Design review of a nanobody against a BON domain protein

A lone tryptophan sits in a loop between a glutamate-rich helix and a strand of the target, a BON domain-containing protein from an Armatimonadota bacterium. All structures and binding changes here were computed, and none was measured in the lab.

Target sequence: MGYQKGGGAEADLVELVEESLLEDEQVRSQWIEVSREEGVIYLRGRAPNARAREAATRAAARVPGVHAVVNELEIRP

Starting nanobody: QVQLQESGGGLVQPGGSLRLSCAASGRTSRYYPMGWFRQAPGKGREFVASIRWKDGTTDYTDSVKGRFTISRDNAKNTMYLQMNNLKPEDTATYYCARSNFIGSSRDEEPYIHWGQGTQVTVSS

Folding the sequences together gives this model.
Amino acid sequence: MGYQKGGGAEADLVELVEESLLEDEQVRSQWIEVSREEGVIYLRGRAPNARAREAATRAAARVPGVHAVVNELEIRP
Amino acid sequence: QVQLQESGGGLVQPGGSLRLSCAASGRTSRYYPMGWFRQAPGKGREFVASIRWKDGTTDYTDSVKGRFTISRDNAKNTMYLQMNNLKPEDTATYYCARSNFIGSSRDEEPYIHWGQGTQVTVSS
Repeated sequence: MGYQKGGGAEADLVELVEESLLEDEQVRSQWIEVSREEGVIYLRGRAPNARAREAATRAAARVPGVHAVVNELEIRP
Repeated sequence: QVQLQESGGGLVQPGGSLRLSCAASGRTSRYYPMGWFRQAPGKGREFVASIRWKDGTTDYTDSVKGRFTISRDNAKNTMYLQMNNLKPEDTATYYCARSNFIGSSRDEEPYIHWGQGTQVTVSS
């Protein structure tokens, strides 16, 4: 189960990250739940391989306002 | 917390139409897919259709393609399933569901939030 804190500013950052993930061809088909604590983004779910998992980290990290990404995606081919 | 409520089920003759609605409330995100699943008596729950709000990507199980249309009304935070040319094999309890993952899937596993279900009966 994903964790999301309520509130406008926190929801905005999560939505920006979600949009960045959907725009990335290597990432958009992965099962990714996005949550945040302050400026730290957490990714949970599944990636098919390490390259795809890293692509998800990069897609999240490039969003303005993200200070760190904790990638908890499990590799499941 | 997401809450989902289906409506629009009923009894209809073969060839008829129904429109199911799924109203979503609570915390929602337009980036996570929503979908419809159905369960006939004595059978497992199966995928019917899904839609991702942000880009409108849809998917349908083969047996309903061309007959069912999934859609969303952004202003009402409501998903619909327009069911045309209904057949007896469409008889089932229909559930709306929302994923907590941005990826699409026909599997139940990524769908975390579920409605109570609405009955569709197509008499032969």

Numbering runs sequentially along each chain, without an antibody scheme. The starting nanobody, the first lead, had no reliably modelled pose.

Trial 1 changed binder CDR3 from S to R at position 105, E to I at 109 and P to L at 110, none of which had assignable contacts. The mutations compromised predicted affinity. The pose stayed uncertain, leaving no structural explanation.

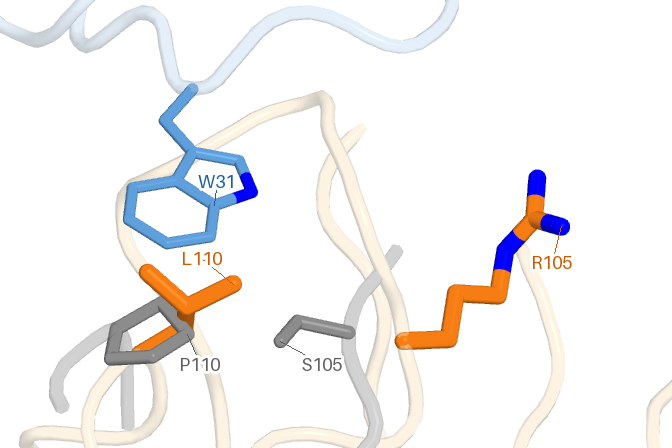
S to R at 105 and P to L at 110 near target W31, with old side chains gray, new ones orange and target residues blue. Dashes in these pictures mark polar contacts in a single prediction; a bond that most other predictions lack is treated as absent in the text.

Trial 2 changed F to E at position 101 and S to T at 104, also CDR3 residues without known partners. Predicted affinity was flagged as down. Again no dependable pose emerged.

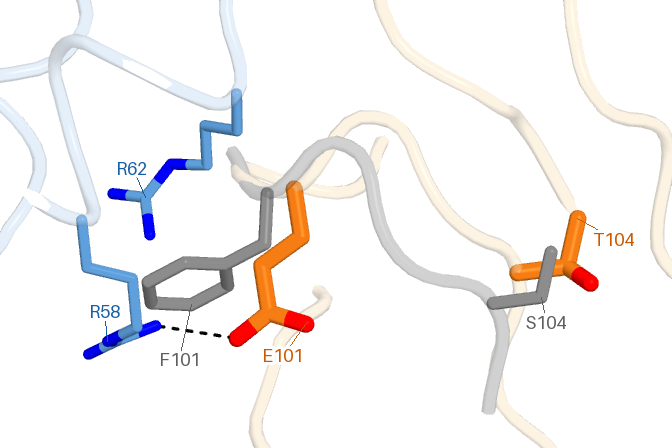
F to E at 101 and S to T at 104 with target R58 and R62, the old binder laid onto the new pose.

Trial 3 changed Y to R at position 31 in CDR1 and I to V at 102 in CDR3, neither yet placed against the target. The variant's computed affinity decreased relative to the current lead. Its binding mode remained unresolved.

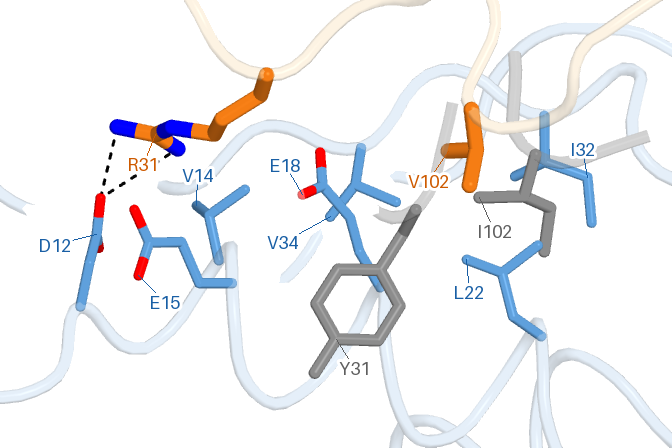
Y to R at 31 and I to V at 102, with target residues including E15, E18, L22 and I32.

Trial 4 changed P to F at position 110, where the CDR3 proline had no established contact. The mutation greatly boosted predicted affinity, and this design became the current lead. Binder F110 lay against target W31. A broad aromatic ring suits an indole, and this pairing probably anchored the pose.

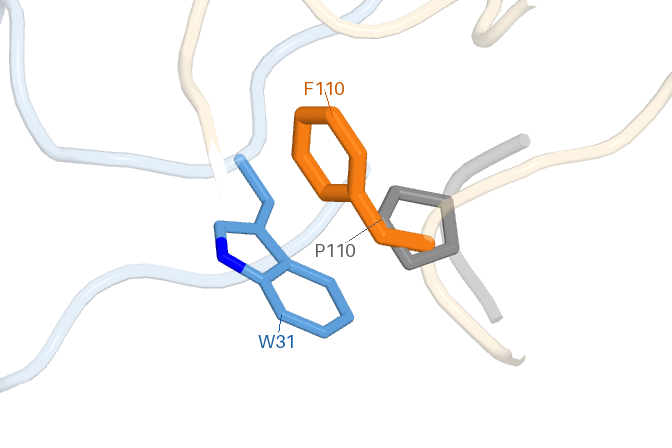
P to F at 110 beside target W31.

Trial 5 changed R to G at position 52 in CDR2 and G to T at 103 in CDR3. The old residues grazed target L22 and Q30, respectively. Predicted affinity was marked down. Binder G52 had no lasting contact, T103 rested on target W31, and binder S29 and Y32 gained hydrogen bonds to target E18 and the V34 backbone. These gains did not explain the decline.

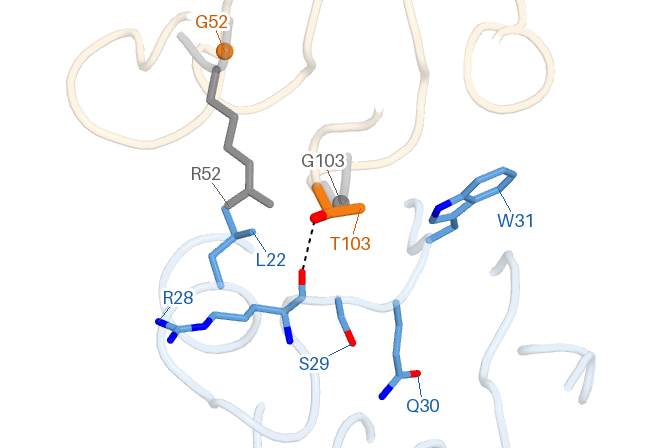
R to G at 52 and G to T at 103, with target residues including L22, Q30 and W31.

Trial 6 changed R to G at position 30, a CDR1 residue with no consistent target contact. Computed affinity fell below the current lead's. The glycine only brushed target E15 and E18, while binder D107 stopped packing against target W31. Removing a positive charge near an acidic helix may have cost some attraction.

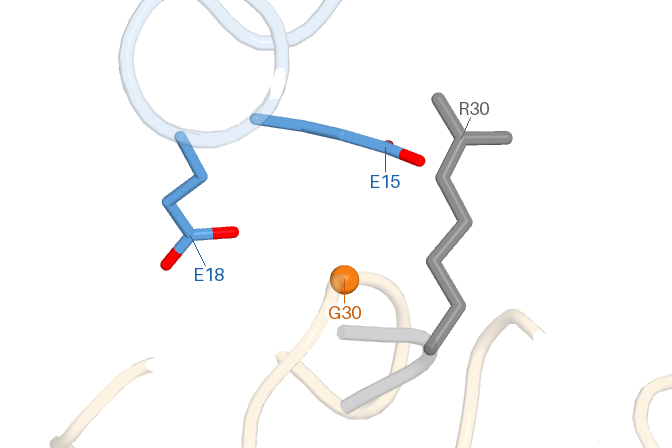
R to G at 30 with target E15 and E18, the old binder laid onto the new pose.

Trial 7 combined R to G at position 30 with Y to T at 32 and N to T at 100. Binder R30 had no regular partner, Y32 skimmed target E18, and N100 lay against target E33. The mutations boosted predicted affinity, and all three entered the current lead. The threonines kept their predecessors' contacts, while the backbones of binder G30 and Y31 hydrogen-bonded to target E15 and E18, respectively. Binder K54 formed a salt bridge with target E15, and F110 reached target Q30. Smaller side chains may have let CDR1 settle against the helix. Since the glycine alone had hurt, the gain apparently required one or both threonines.

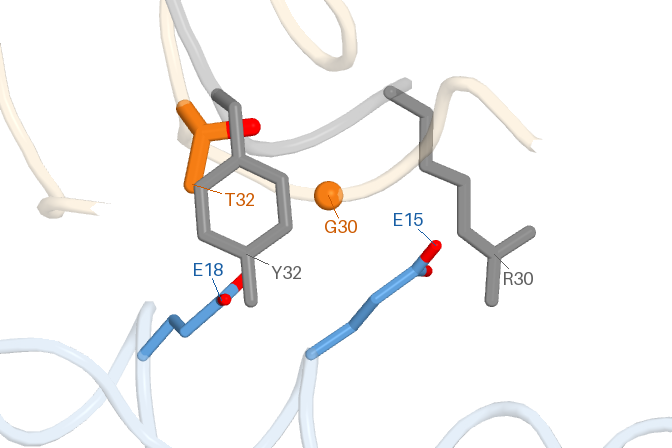
R to G at 30 and Y to T at 32 with target E15 and E18, the old binder laid onto the new pose.

Trial 8 changed T to I at position 57 in CDR2 and S to E at 105 in CDR3, neither in steady contact with the target. Predicted affinity was flagged as up, and the pair joined the current lead. The new residues made no steady contact either. Elsewhere, binder T100 and D107 gained hydrogen bonds to target E33 and W31, respectively, and F110 reached target R46. Binder I102, S104 and F110 let go of target Q30. The benefit was presumably indirect and could not be assigned to either change.

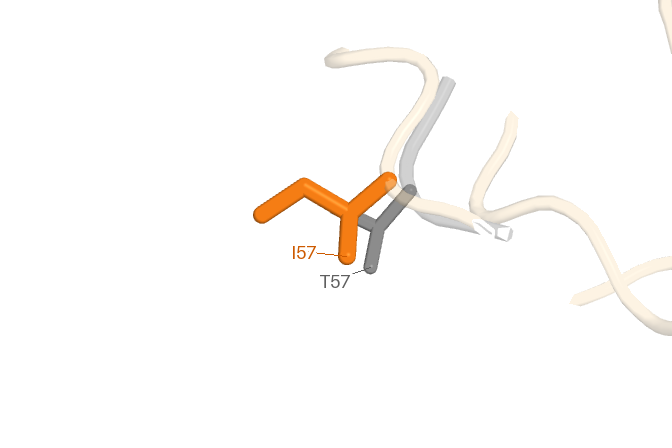
T to I at 57, with no target residue close enough to draw.

Trial 9 changed F to D at position 101 and I to L at 102. Binder F101 covered target W31, I32, E33 and R44. Binder I102 nestled among target E18, L21, L22 and I32, sharing a backbone hydrogen bond with the last. Computed affinity decreased sharply relative to the current lead. No credible pose remained. Aspartate likely removed broad packing and put a negative charge near target E33, though the leucine may have contributed.

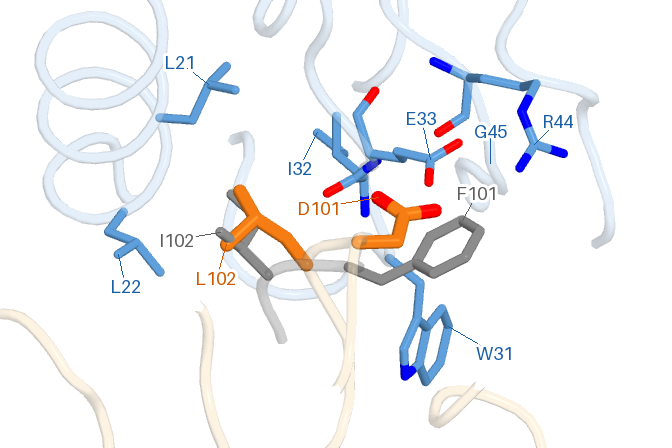
F to D at 101 and I to L at 102 with target residues including L22, W31, I32 and E33, the variant laid onto the earlier pose.

Trial 10 changed S to G at position 29 and I to F at 102. The CDR1 serine hydrogen-bonded to target E15, and the isoleucine occupied the patch between helix and strand. The mutations severely compromised predicted affinity. Binder G29 lost that bond, as D107 lost its bond to target W31, but F102 kept all the isoleucine's contacts. The missing hydroxyl, an oversized ring or both could have been responsible.

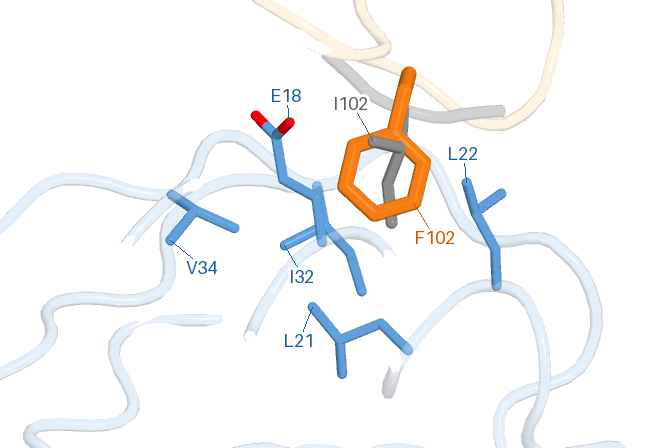
I to F at 102 among target E18, L21, L22, I32 and V34.

Trial 11 changed G to H at position 30, T to Y at 100 and I to V at 102. Binder G30 bonded to target E15, T100 packed and bonded with target E33, and I102 sat by target L21 and L22. Predicted affinity was marked far down. The pose became unreliable, perhaps because two bulkier residues crowded the interface while valine underfilled its place.

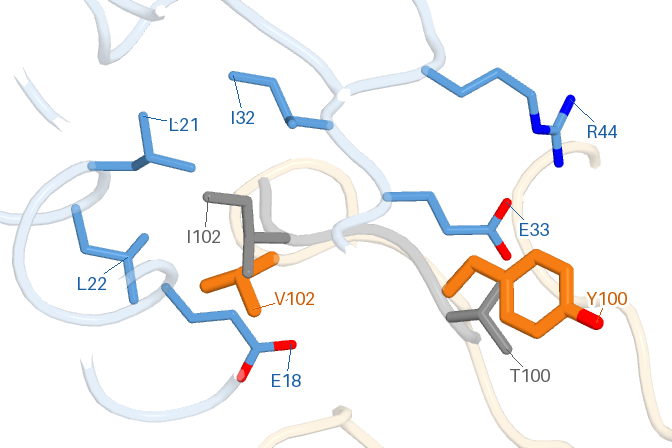
T to Y at 100 and I to V at 102 with target residues including L22, I32 and E33, the variant laid onto the earlier pose.

Trial 12 changed Y to R at position 31, T to K at 32 and T to L at 100. Binder Y31 spanned target E15, E18, E19 and L22, bonding to E18 through its backbone and to E19 through its side chain. Binder T32 grazed target E18, and T100 bonded to target E33. Computed affinity dropped far below the current lead's. In a shifted pose, binder R31, K32 and K54 formed salt bridges with target E15, E18 and E19, respectively. Binder L100 packed without bonding, G30 and K54 lost their bonds to target E15, and D107 lost its bond to target W31. Exposed charge pairs apparently could not replace a close fit.

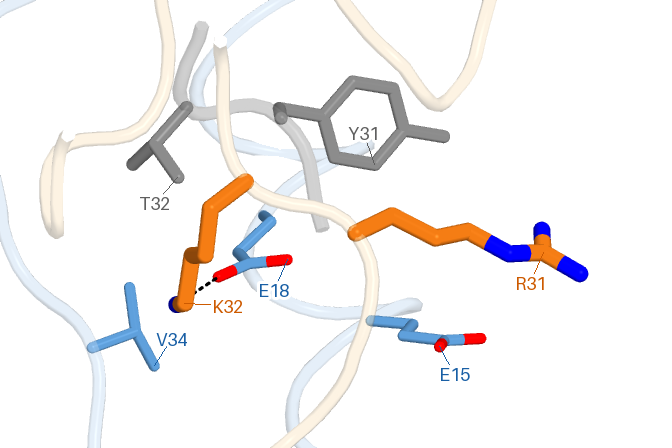
Y to R at 31 and T to K at 32 with target E15, E18 and V34, the old binder laid onto the new pose.

Trial 13 changed Y to L at position 31, G to N at 103 and D to G at 107. The tyrosine lay along the target helix, while the glycine backbone and the aspartate both hydrogen-bonded to target W31. The mutations greatly compromised predicted affinity. No trustworthy pose survived, plausibly because both sides of the interface were disturbed together.

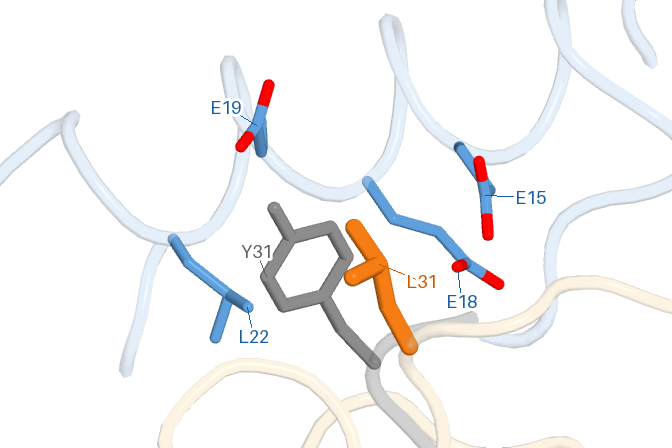
Y to L at 31 with target E15, E18, E19 and L22.

Trial 14 changed Y to F at position 31, D to N at 107 and F to L at 110. Binder Y31 gripped the helix, D107 bonded to target W31, and F110 touched target W31 and R46. Predicted affinity was flagged as down. Binder F31 kept the packing but lost the bond to target E19, N107 still bonded to target W31, and R52 gained packing with target L22. Binder L110 touched only target W31, and E109 lost its salt bridge to target R46. Preserving much of the shape may have limited the damage.

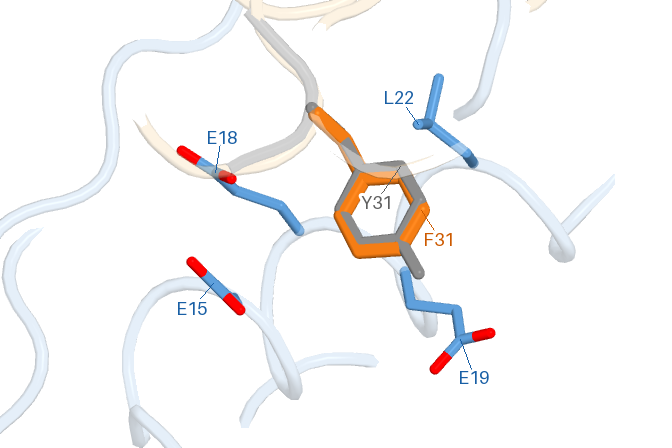
Y to F at 31 with target E15, E18, E19 and L22.

Trial 15 changed Y to M at position 31, G to K at 103 and F to L at 110, replacing a contact with the target helix and two with target W31. The variant's computed affinity decreased steeply. It could not be placed with confidence. Losing two rings and adding bulk at the glycine were both plausible causes.

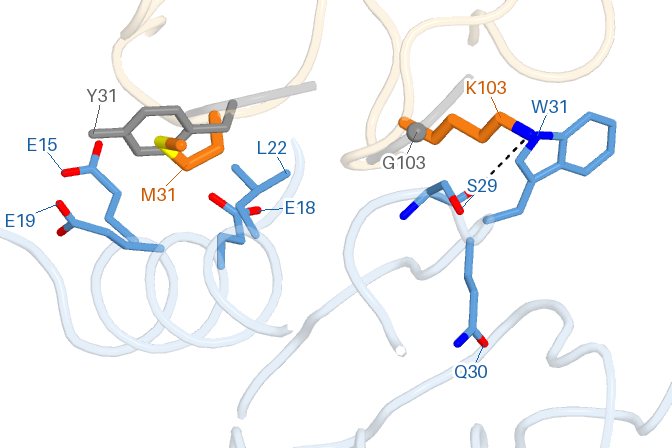
Y to M at 31 and G to K at 103, with target residues including E18, L22, Q30 and W31.

Trial 16 changed S to I at position 104, where the CDR3 serine only skimmed target W31. This single mutation severely compromised predicted affinity. The isoleucine brushed target Q30, and binder D107 lost its bond to target W31. A branched hydrophobic side chain may have distorted the loop, suggesting that even a marginal contact position can matter for shape.

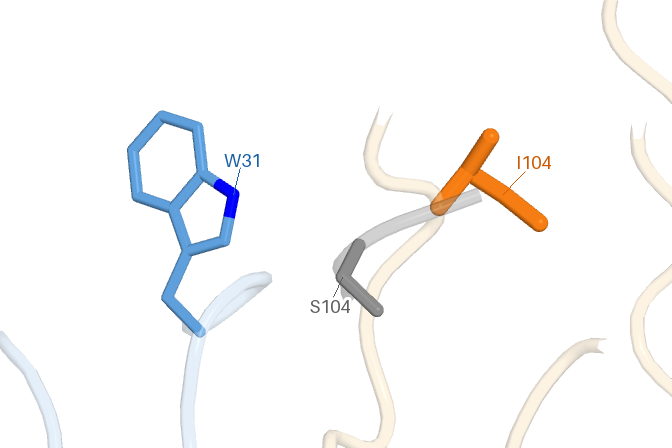
S to I at 104 near target W31.

Trial 17 changed S to E at position 29, Y to W at 31 and I to V at 102. Binder S29 bonded to target E15, Y31 lay along the helix, and I102 packed between helix and strand. Predicted affinity was marked far down. Binder E29 merely grazed target E15, and V102 kept the isoleucine's partners. The binder's new tryptophan retained the helix packing but traded the bond to target E19 for one to the E15 backbone. Repulsion between the glutamates was one possible cause.

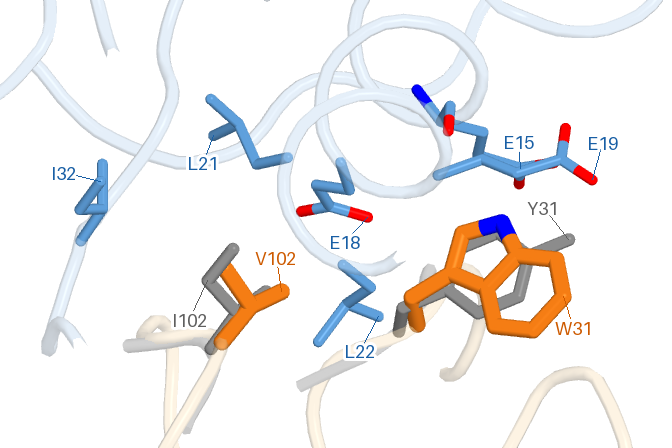
Y to W at 31 and I to V at 102 with target E15, E18, E19, L21, L22 and I32.

The best design came from trial 8, with a confidently modelled interface and far higher predicted affinity than the start. It carried R to G at 30, Y to T at 32, T to I at 57, N to T at 100, S to E at 105 and P to F at 110.

Final nanobody: QVQLQESGGGLVQPGGSLRLSCAASGRTSGYTPMGWFRQAPGKGREFVASIRWKDGITDYTDSVKGRFTISRDNAKNTMYLQMNNLKPEDTATYYCARSTFIGSERDEEFYIHWGQGTQVTVSS

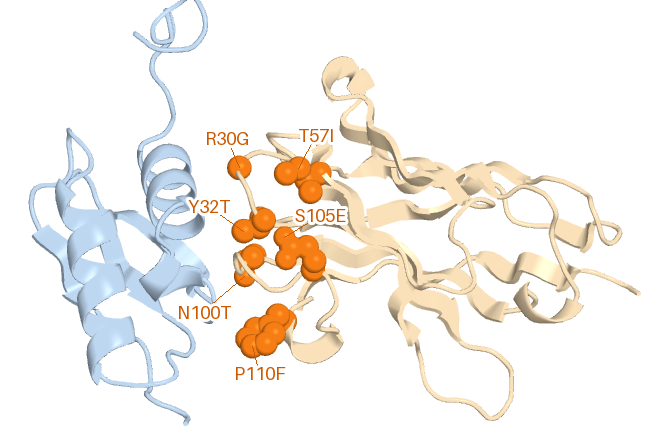
The final complex, with the target pale blue, the binder pale orange and side chains that differ from the start as orange spheres.

The predictions favored a binder that surrounds target W31, with aromatic rings at binder positions 101 and 110 and hydrogen bonds from G103 and D107. Next to these, binder I102 supplied a medium-sized hydrophobe for target L21 and L22 and a backbone bond to target I32. Binder T100 offered a small hydroxyl to target E33, and E109 a countercharge to target R46. On the acidic helix, the models favored binder Y31 for both ring and hydroxyl, with S29, G30 and K54 engaging target E15.

The predictions argued against isoleucine at binder position 104. Less certainly, because the changes came in groups, they disfavored acids at 29 or 101, bulk at 100 or 103, replacing Y31 or I102, and trading close packing for extra salt bridges.